# Nanobody variants against a Leptolyngbyaceae anti-sigma factor antagonist

The target was an anti-sigma factor antagonist from Leptolyngbyaceae.

Target sequence: MVSANTTVQVLTPSGILDGTQAEEIRSQVDHALSAGATTLLMDLKDTTFVDSSGLGTLVSVLKKLRAQGGDMFVCSINPQVKMLFELTSMDQVFQIFKDREAFEISQ

Starting nanobody, numbered sequentially along the chain: QVQLQESGGGLVQAGGSLRLSCAASGSGVTLDFLTWYRQAPGKQREWVATMLIGDLAVYASSVEGRFTLSRDNAKNTVYLQMNSLKPEDTAVYYCNLFQGGGLYWGQGTQVTVSS

Predicted complex (target, then binder):
């Protein structure tokens, strides 16, 4: 039996995470919250690059989740994304897992 | 070719307030991701707050609710308003900016909070 977890939703943006993806991500987050999600996982496995606008989108989502008593997590970041997070101190803002499996084990 | 200048530090009693400024100069400067750090004597540098795109900002848990970032794009300046200061806020405060593949630091400004 496959159990649906209505408190956790996973988003998997692909390619370049920039300002052009902000509306779609925000819409997906709003939908997840309306469906009762309290936890969001941003799985960046297929994300090759993040720019400053994309990073801002991730932070705005995190703040929205936390304002409603939930949380947002990140996993599967590549070396470019890791360096951006470290240089902007966003590695101290987000909790980051190696991959989706690591996140799921911790839950 | 970005230069950063902190100002506004000083001596203040516990519970008091200070406003720090980080003024950026150079061609093509953007204030997105301008970050404040602090370093107390004998301690590692500690992240304080980061200015994001627009008016979005994030704070370390130790300062959230007491410190507020704002920006004035016309002056290329980010402000750190520090309220309800505590002796443990005593440190040299630095701003930095990552832009164009380079990481730029200011010289630091001393904040001393007496009990």

All structures and binding effects described here were predicted by computation rather than measured.

## 1. V58L

After V58L in the binder's CDR2, the model showed a loss in affinity relative to the starting design. Neither sequence settled into a reliable pose, so the cost of the longer side chain could not be traced to a contact. The start remained the running best.

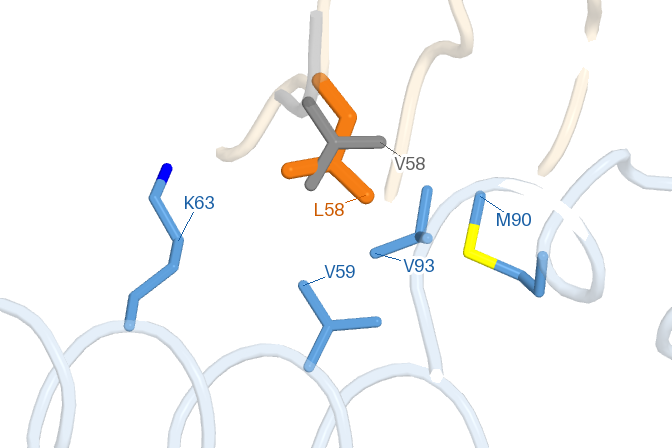
V58L near target Val59, Lys63, Met90 and Val93, with the old side chain gray, the new one orange and target residues blue. Throughout, dashed lines are the polar contacts of just the one model drawn; the description keeps to bonds found in a majority of the models.

## 2. F33R/T50L/L56R

With F33R in CDR1 and T50L/L56R in CDR2, the target was predicted to be engaged worse than by the running best. Two hydrophobic side chains had become positively charged while a small polar one became hydrophobic. The pose stayed uncertain, no single substitution could be blamed, and all three were dropped.

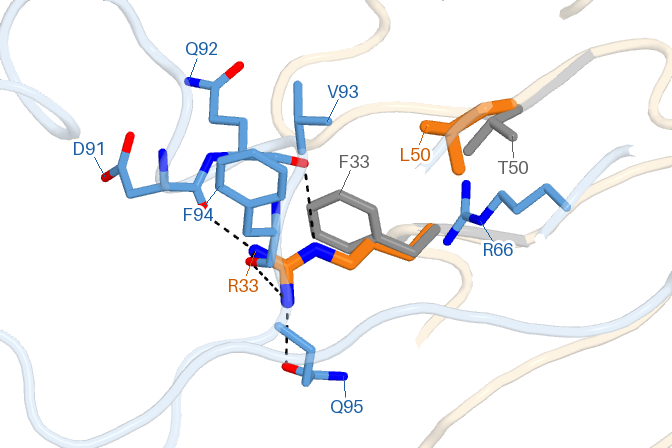
F33R/T50L with target Arg66 and Asp91 through Gln95, the old binder laid onto the new pose.

## 3. F98W

Adding F98W to CDR3 made no appreciable difference to predicted binding. The larger aromatic ring appeared to be tolerated, but the binder was still not placed with any certainty, and Phe98 stayed.

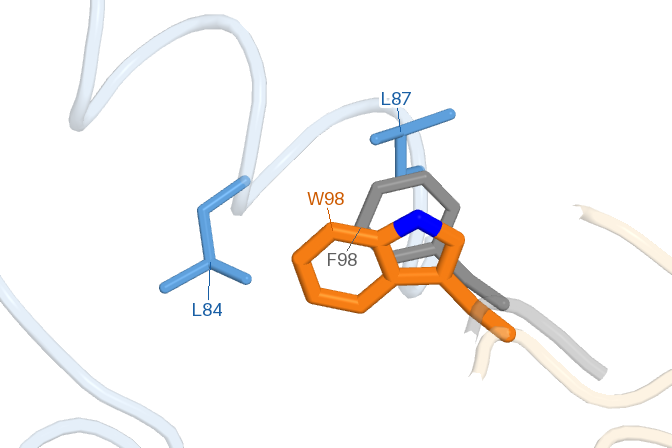
F98W beside target Leu84 and Leu87.

## 4. T50R

Predicted binding after T50R was reduced. A long, positively charged side chain had replaced a short, neutral one in CDR2. With no dependable pose, I could not separate size from charge, and the variant was set aside.

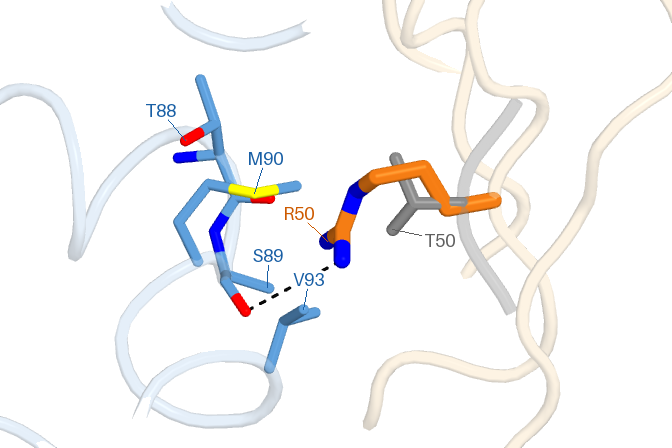
T50R with target Thr88, Ser89, Met90 and Val93.

## 5. T50E

The T50E variant looked, in the model, like a worse binder than the running best and was not kept. Both signs of charge had now cost something at binder position 50. That suggested a site ill suited to charged side chains, although there were no trustworthy contacts to confirm it.

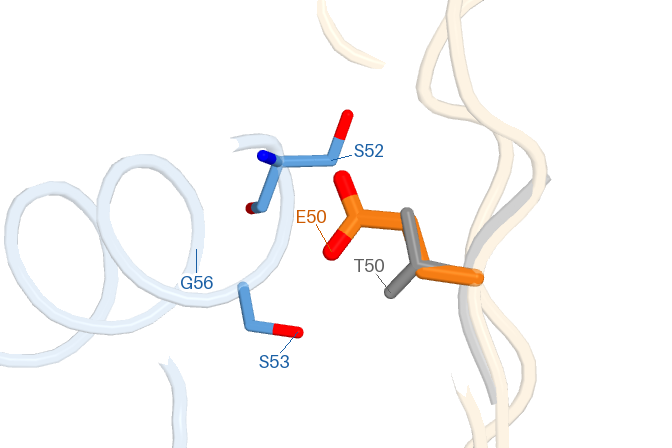
T50E with target Ser52, Ser53 and Gly56, the old binder laid onto the new pose.

## 6. F33Y/F98W

After F33Y/F98W, computed affinity was roughly level with the running best. Since F98W alone had been neutral, the added hydroxyl at binder position 33 seemed to matter little too. The pose remained unresolved, and both phenylalanines were retained.

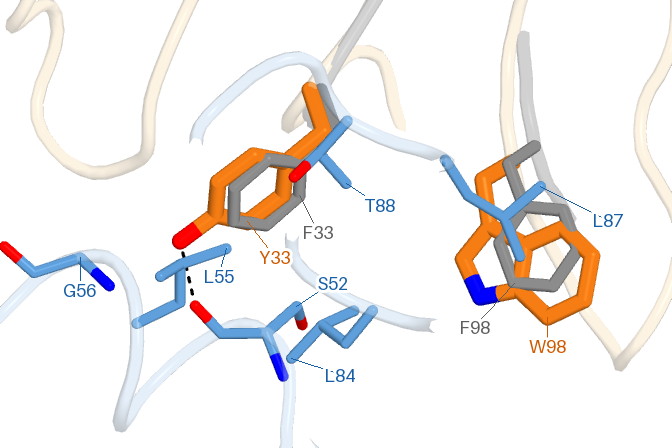
F33Y/F98W among target Ser52, Leu55, Gly56, Leu84, Leu87 and Thr88.

## 7. L56N

With L56N in CDR2, modelled engagement of the target was worse. Asparagine is close to leucine in shape but polar, so the loss hinted that hydrophobic character mattered here. No reliable pose was available to test that reading, and Leu56 stayed.

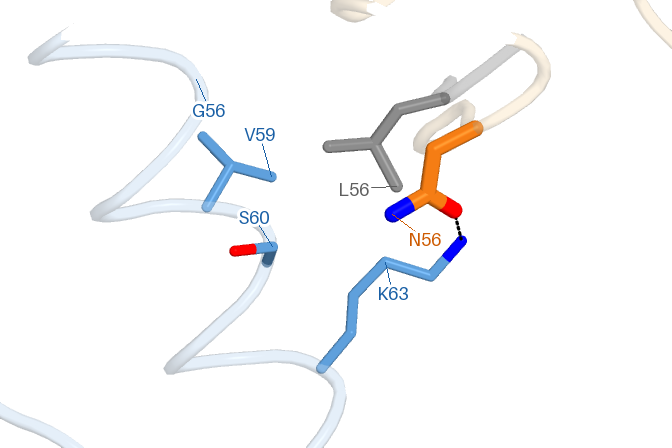
L56N facing target Gly56, Val59, Ser60 and Lys63.

## 8. L56R

Adding L56R alone weakened predicted binding, again without a settled pose, and it was discarded. Arginine's long aliphatic stem evidently could not stand in for leucine. This substitution may have contributed to the loss in variant 2, though that did not clear the other two.

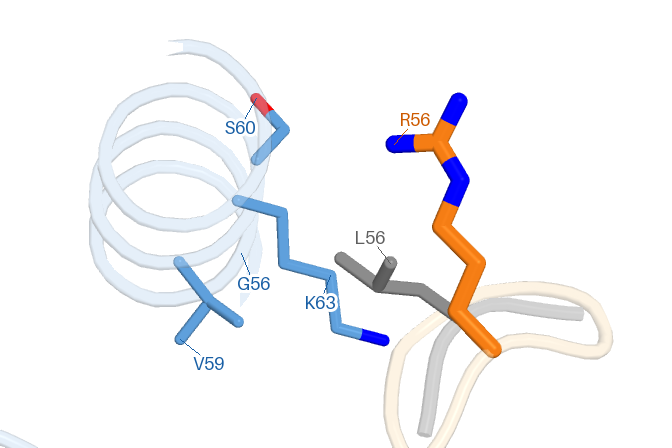
L56R alongside target Gly56, Val59, Ser60 and Lys63.

## 9. L56V

Computed binding after L56V was reduced, so the start remained the running best. Valine is hydrophobic but shorter than leucine and branched nearer the backbone. Although the pose was still uncertain, the results at binder position 56 together suggested that leucine's reach and shape mattered along with its hydrophobicity.

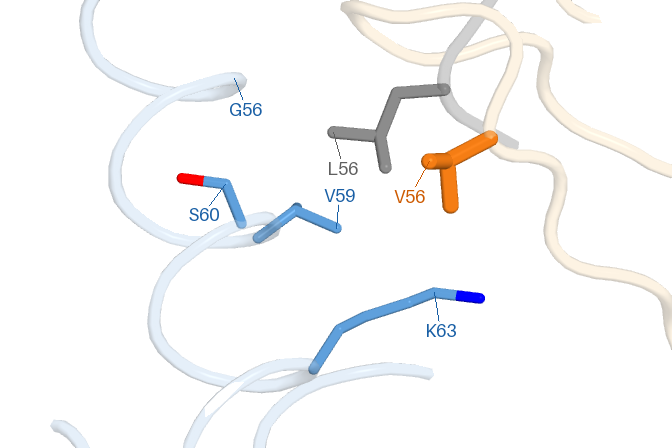
L56V near target Gly56, Val59, Ser60 and Lys63.

## 10. T50L/V58I/F98Q

The T50L/V58I/F98Q variant was modelled as a worse binder than the running best and was dropped. It enlarged two CDR2 side chains and exchanged a CDR3 ring for a polar amide. With three simultaneous changes and no credible placement, the cause stayed open.

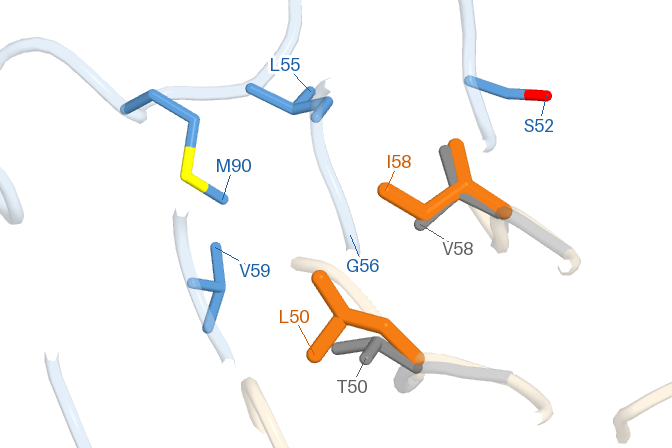
T50L and V58I with target Ser52, Leu55, Gly56, Val59 and Met90, the old binder laid onto the new pose.

## 11. L52I

After L52I in CDR2, the binder showed a large gain in predicted affinity, and this variant became the running best. For the first time there was a well-defined pose, in which binder Ile52 lay against target Val59 and Met90. These hydrophobic residues belong to separate helical segments of the target.

Leucine and isoleucine differ only in where the side chain branches, so I inferred a matter of fit. Branching next to the backbone may have filled the space between those two residues more snugly. The earlier pose was too uncertain to show what leucine had been doing.

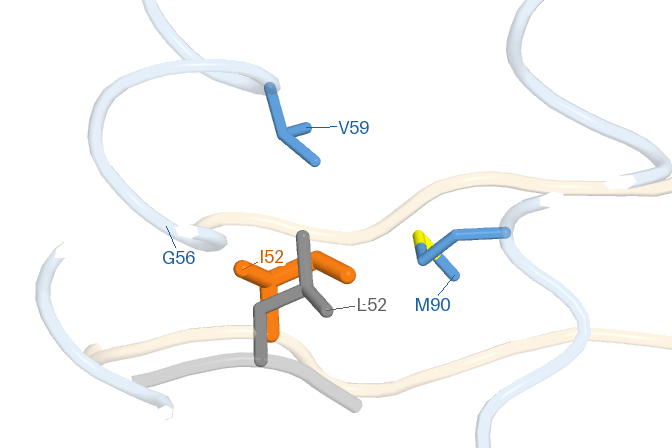
L52I with target Gly56, Val59 and Met90.

## 12. F98L/G102A

With F98L/G102A in CDR3, the target was predicted to be engaged better than by the running best, and both substitutions were carried forward. Binder Phe98 had rested against target Leu84, Leu87 and Thr88, whereas Leu98 kept only Leu87. Binder position 102 made no consistent contact as either glycine or alanine.

The contacts therefore did not explain the gain. Leucine may have sat more comfortably against the helix, or alanine may have stiffened the loop, but neither was tested alone.

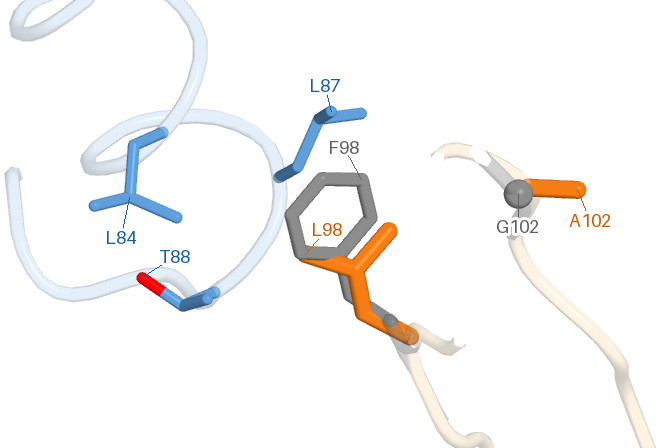
F98L/G102A near target Leu84, Leu87 and Thr88.

## 13. L56Y

Adding L56Y made predicted binding much weaker, and it was rejected. Binder Leu56 had lain along a target helix, touching Val59, Ser60 and Lys63. Tyr56 held only Ser60, and a new contact between binder Ile53 and target Gly56 did not compensate.

Leucine plausibly suited the nonpolar surface formed by the valine and the aliphatic stem of the lysine. A need for both hydrophobicity and fit would account for tyrosine as well as the earlier asparagine, arginine and valine.

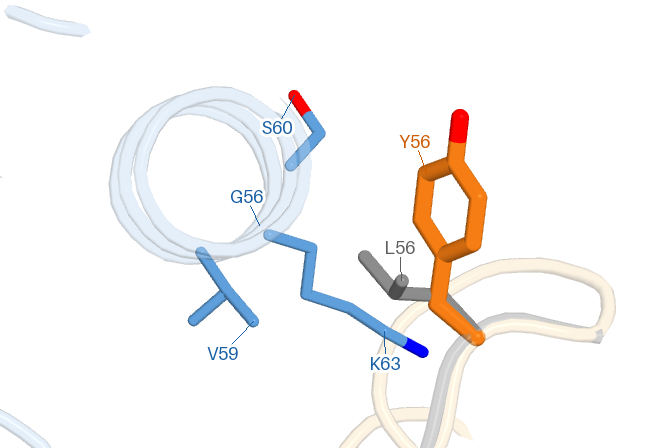
L56Y against target Gly56, Val59, Ser60 and Lys63.

## 14. I53V/V58A

Modelled binding after I53V/V58A in CDR2 was reduced, and neither was kept. Binder Ile53 had only grazed target Ser52, Ser53 and Gly56, and Val53 brushed just Ser52 and Gly56. Binder Val58 had sat firmly against target Val93, which Ala58 scarcely reached. Binder Leu56 picked up target Gly56.

The loosened hydrophobic contact with Val93 seemed the likelier cause, though the pair could not be separated. Since V58L had also lowered predicted affinity, valine may have been about the size this position needed.

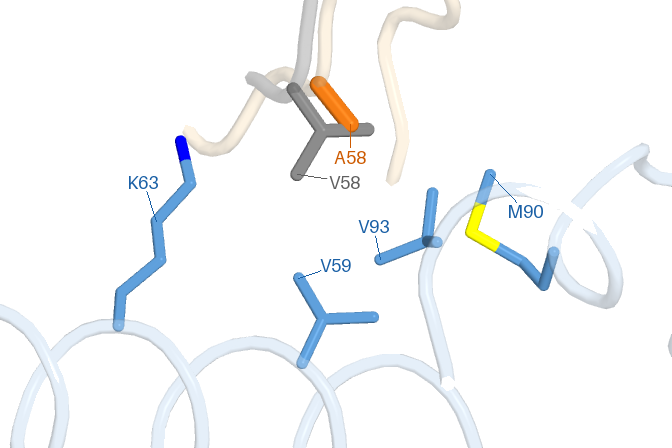
V58A with target Val59, Lys63, Met90 and Val93.

## 15. F33M/T50I/L103S

The F33M/T50I/L103S variant looked like a better binder in the model and became the running best. In CDR1, Met33 kept the phenylalanine's contacts with target Ser52, Leu55 and Thr88 and traded Met90 for Leu84. In CDR2, Ile50 added target Thr88 to the Met90 contact that threonine had made. In CDR3, Ser103 gave up the leucine's contact with target Leu87 and found no stable replacement.

The neighbours adjusted too. Binder Asp32 came against target Ser52 and hydrogen-bonded to it, binder Ile52 reached target Leu55, and binder Leu56 lost target Ser60.

Replacing threonine's hydroxyl with hydrocarbon made sense beside a methionine, and fitted the poor showing of charges at position 50. A flexible Met33 may also have eased the packing. Still, no one substitution could take the credit.

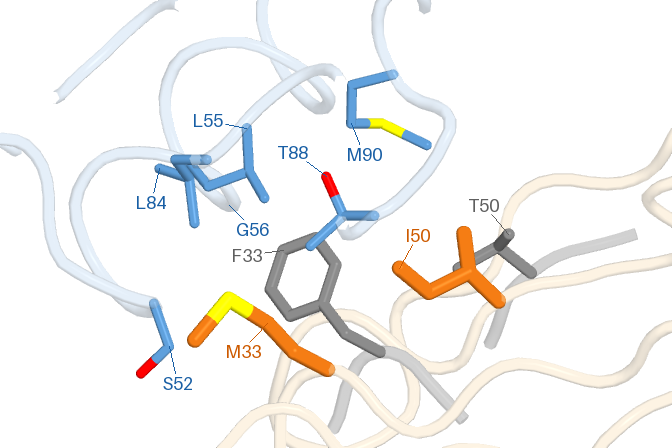
F33M and T50I among target Ser52, Leu55, Gly56, Leu84, Thr88 and Met90.

## 16. A57E

After A57E in CDR2, the binder showed a loss in predicted affinity, so Ala57 stayed. Both residues hydrogen-bonded to target Lys63 through the backbone, and the glutamate formed no salt bridge despite the nearby positive charge. Meanwhile binder Leu56 lost Lys63 and regained target Ser60. I inferred that the glutamate had disturbed its neighbour's packing while contributing nothing of its own.

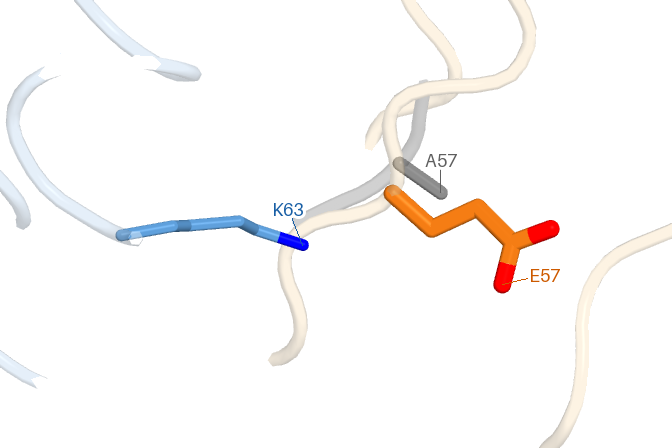
A57E beside target Lys63.

## 17. M33L

With M33L in place, modelled engagement of the target was better, and the variant became the running best. Binder Leu33 kept target Ser52 and Thr88 but let go of Leu55 and Leu84. Binder Asp32 lost its hydrogen bond and close packing with target Ser52, and binder Ile50 lost target Met90.

This gain belonged to a single substitution, yet the contacts did not account for it. Leucine has less conformational freedom to surrender on binding than methionine, which may have helped. The Asp32 hydrogen bond was evidently dispensable.

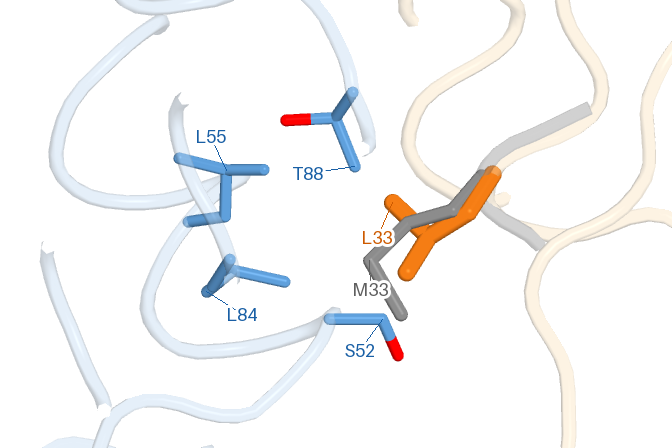
M33L with target Ser52, Leu55, Leu84 and Thr88.

## 18. I52Y

Adding I52Y made predicted binding far weaker, and it was discarded. Binder Ile52 had nestled among target Leu55, Val59 and Met90, but with tyrosine the binder no longer had a reliable pose. A bulky ring with a polar tip probably could not fit that hydrophobic cluster. Even leucine had fared much worse than isoleucine here, which pointed to a strict shape requirement.

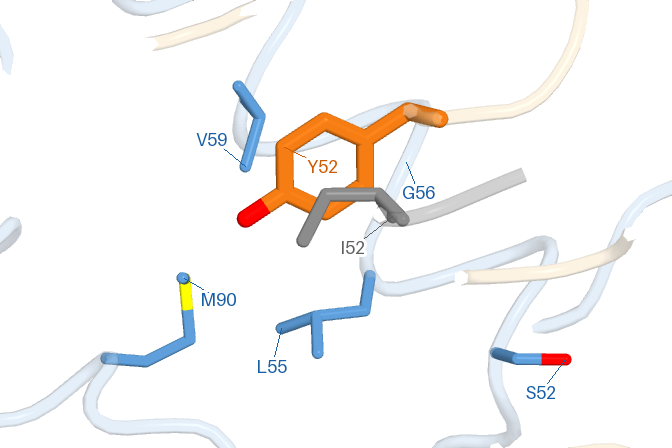
I52Y with target Ser52, Leu55, Gly56, Val59 and Met90.

## 19. D32L/L33V/I50V

Predicted binding after D32L/L33V/I50V was sharply reduced, and the variant was not kept. Beforehand, binder Asp32 had just skimmed target Ser52, Leu33 had touched Ser52 and Thr88, and Ile50 had also rested on Thr88. Afterwards the pose was undefined. Shortening two side chains that met the same threonine may have left a gap, but the loss of charge at position 32 could also have been responsible.

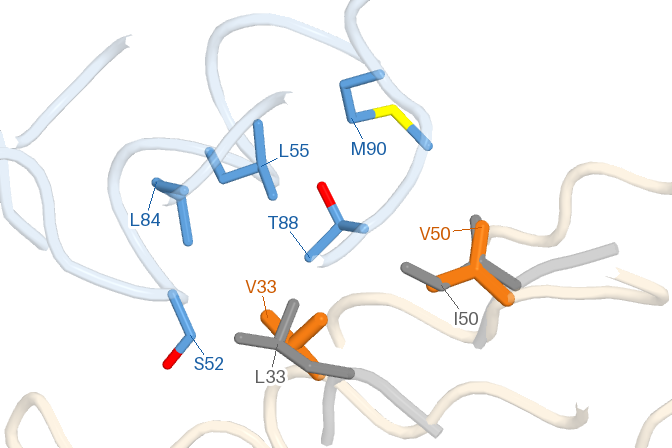
L33V and I50V with target Ser52, Leu55, Leu84, Thr88 and Met90.

## The best design and what the target favored

Variant 17 was the best overall, carrying F33L/T50I/L52I/F98L/G102A/L103S. It was predicted to bind far better than the start, with a confidently modelled interface.

Final sequence: QVQLQESGGGLVQAGGSLRLSCAASGSGVTLDLLTWYRQAPGKQREWVAIMIIGDLAVYASSVEGRFTLSRDNAKNTVYLQMNSLKPEDTAVYYCNLLQGGASYWGQGTQVTVSS

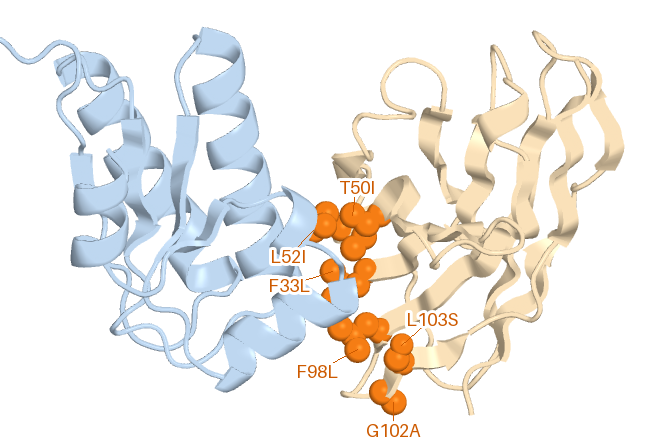
The whole final complex, with the target pale blue, the binder pale orange and side chains that differ from the start as orange spheres.

The predictions favored closely fitted, medium-sized aliphatic side chains against a largely helical target surface, with CDR2 at the centre. The clearest preference was for isoleucine at binder position 52, among target Leu55, Val59 and Met90. Next to it, binder Leu56 covered target Gly56, Val59 and Lys63, and binder Val58 met target Val59 and Val93. Binder Ala57 supplied the backbone hydrogen bond to target Lys63, while binder Ile53 touched target Ser53.

Around target Thr88, the favored binder residues were Leu33, which also met target Ser52, and Ile50. Binder Leu98 rested on target Leu87. The evidence for Ile50 and Leu98 came only from combined substitutions, as it did for Ala102 and Ser103, which made no steady contact. Two framework residues, never varied, completed the interface: Tyr37 hydrogen-bonded to the target's loop residue Ser89, and Trp47 lay across target Ser89, Met90, Gln92 and Val93.

The predictions argued against charges at binder positions 50, 56 and 57, tyrosine at 52 or 56, and a polar or shorter side chain at 56. More tentatively, they disfavored resizing Val58 or trimming positions 33 and 50 together. Modelled affinity appeared to depend more on the shape of each hydrophobic side chain than on its bulk or on how many target residues it touched.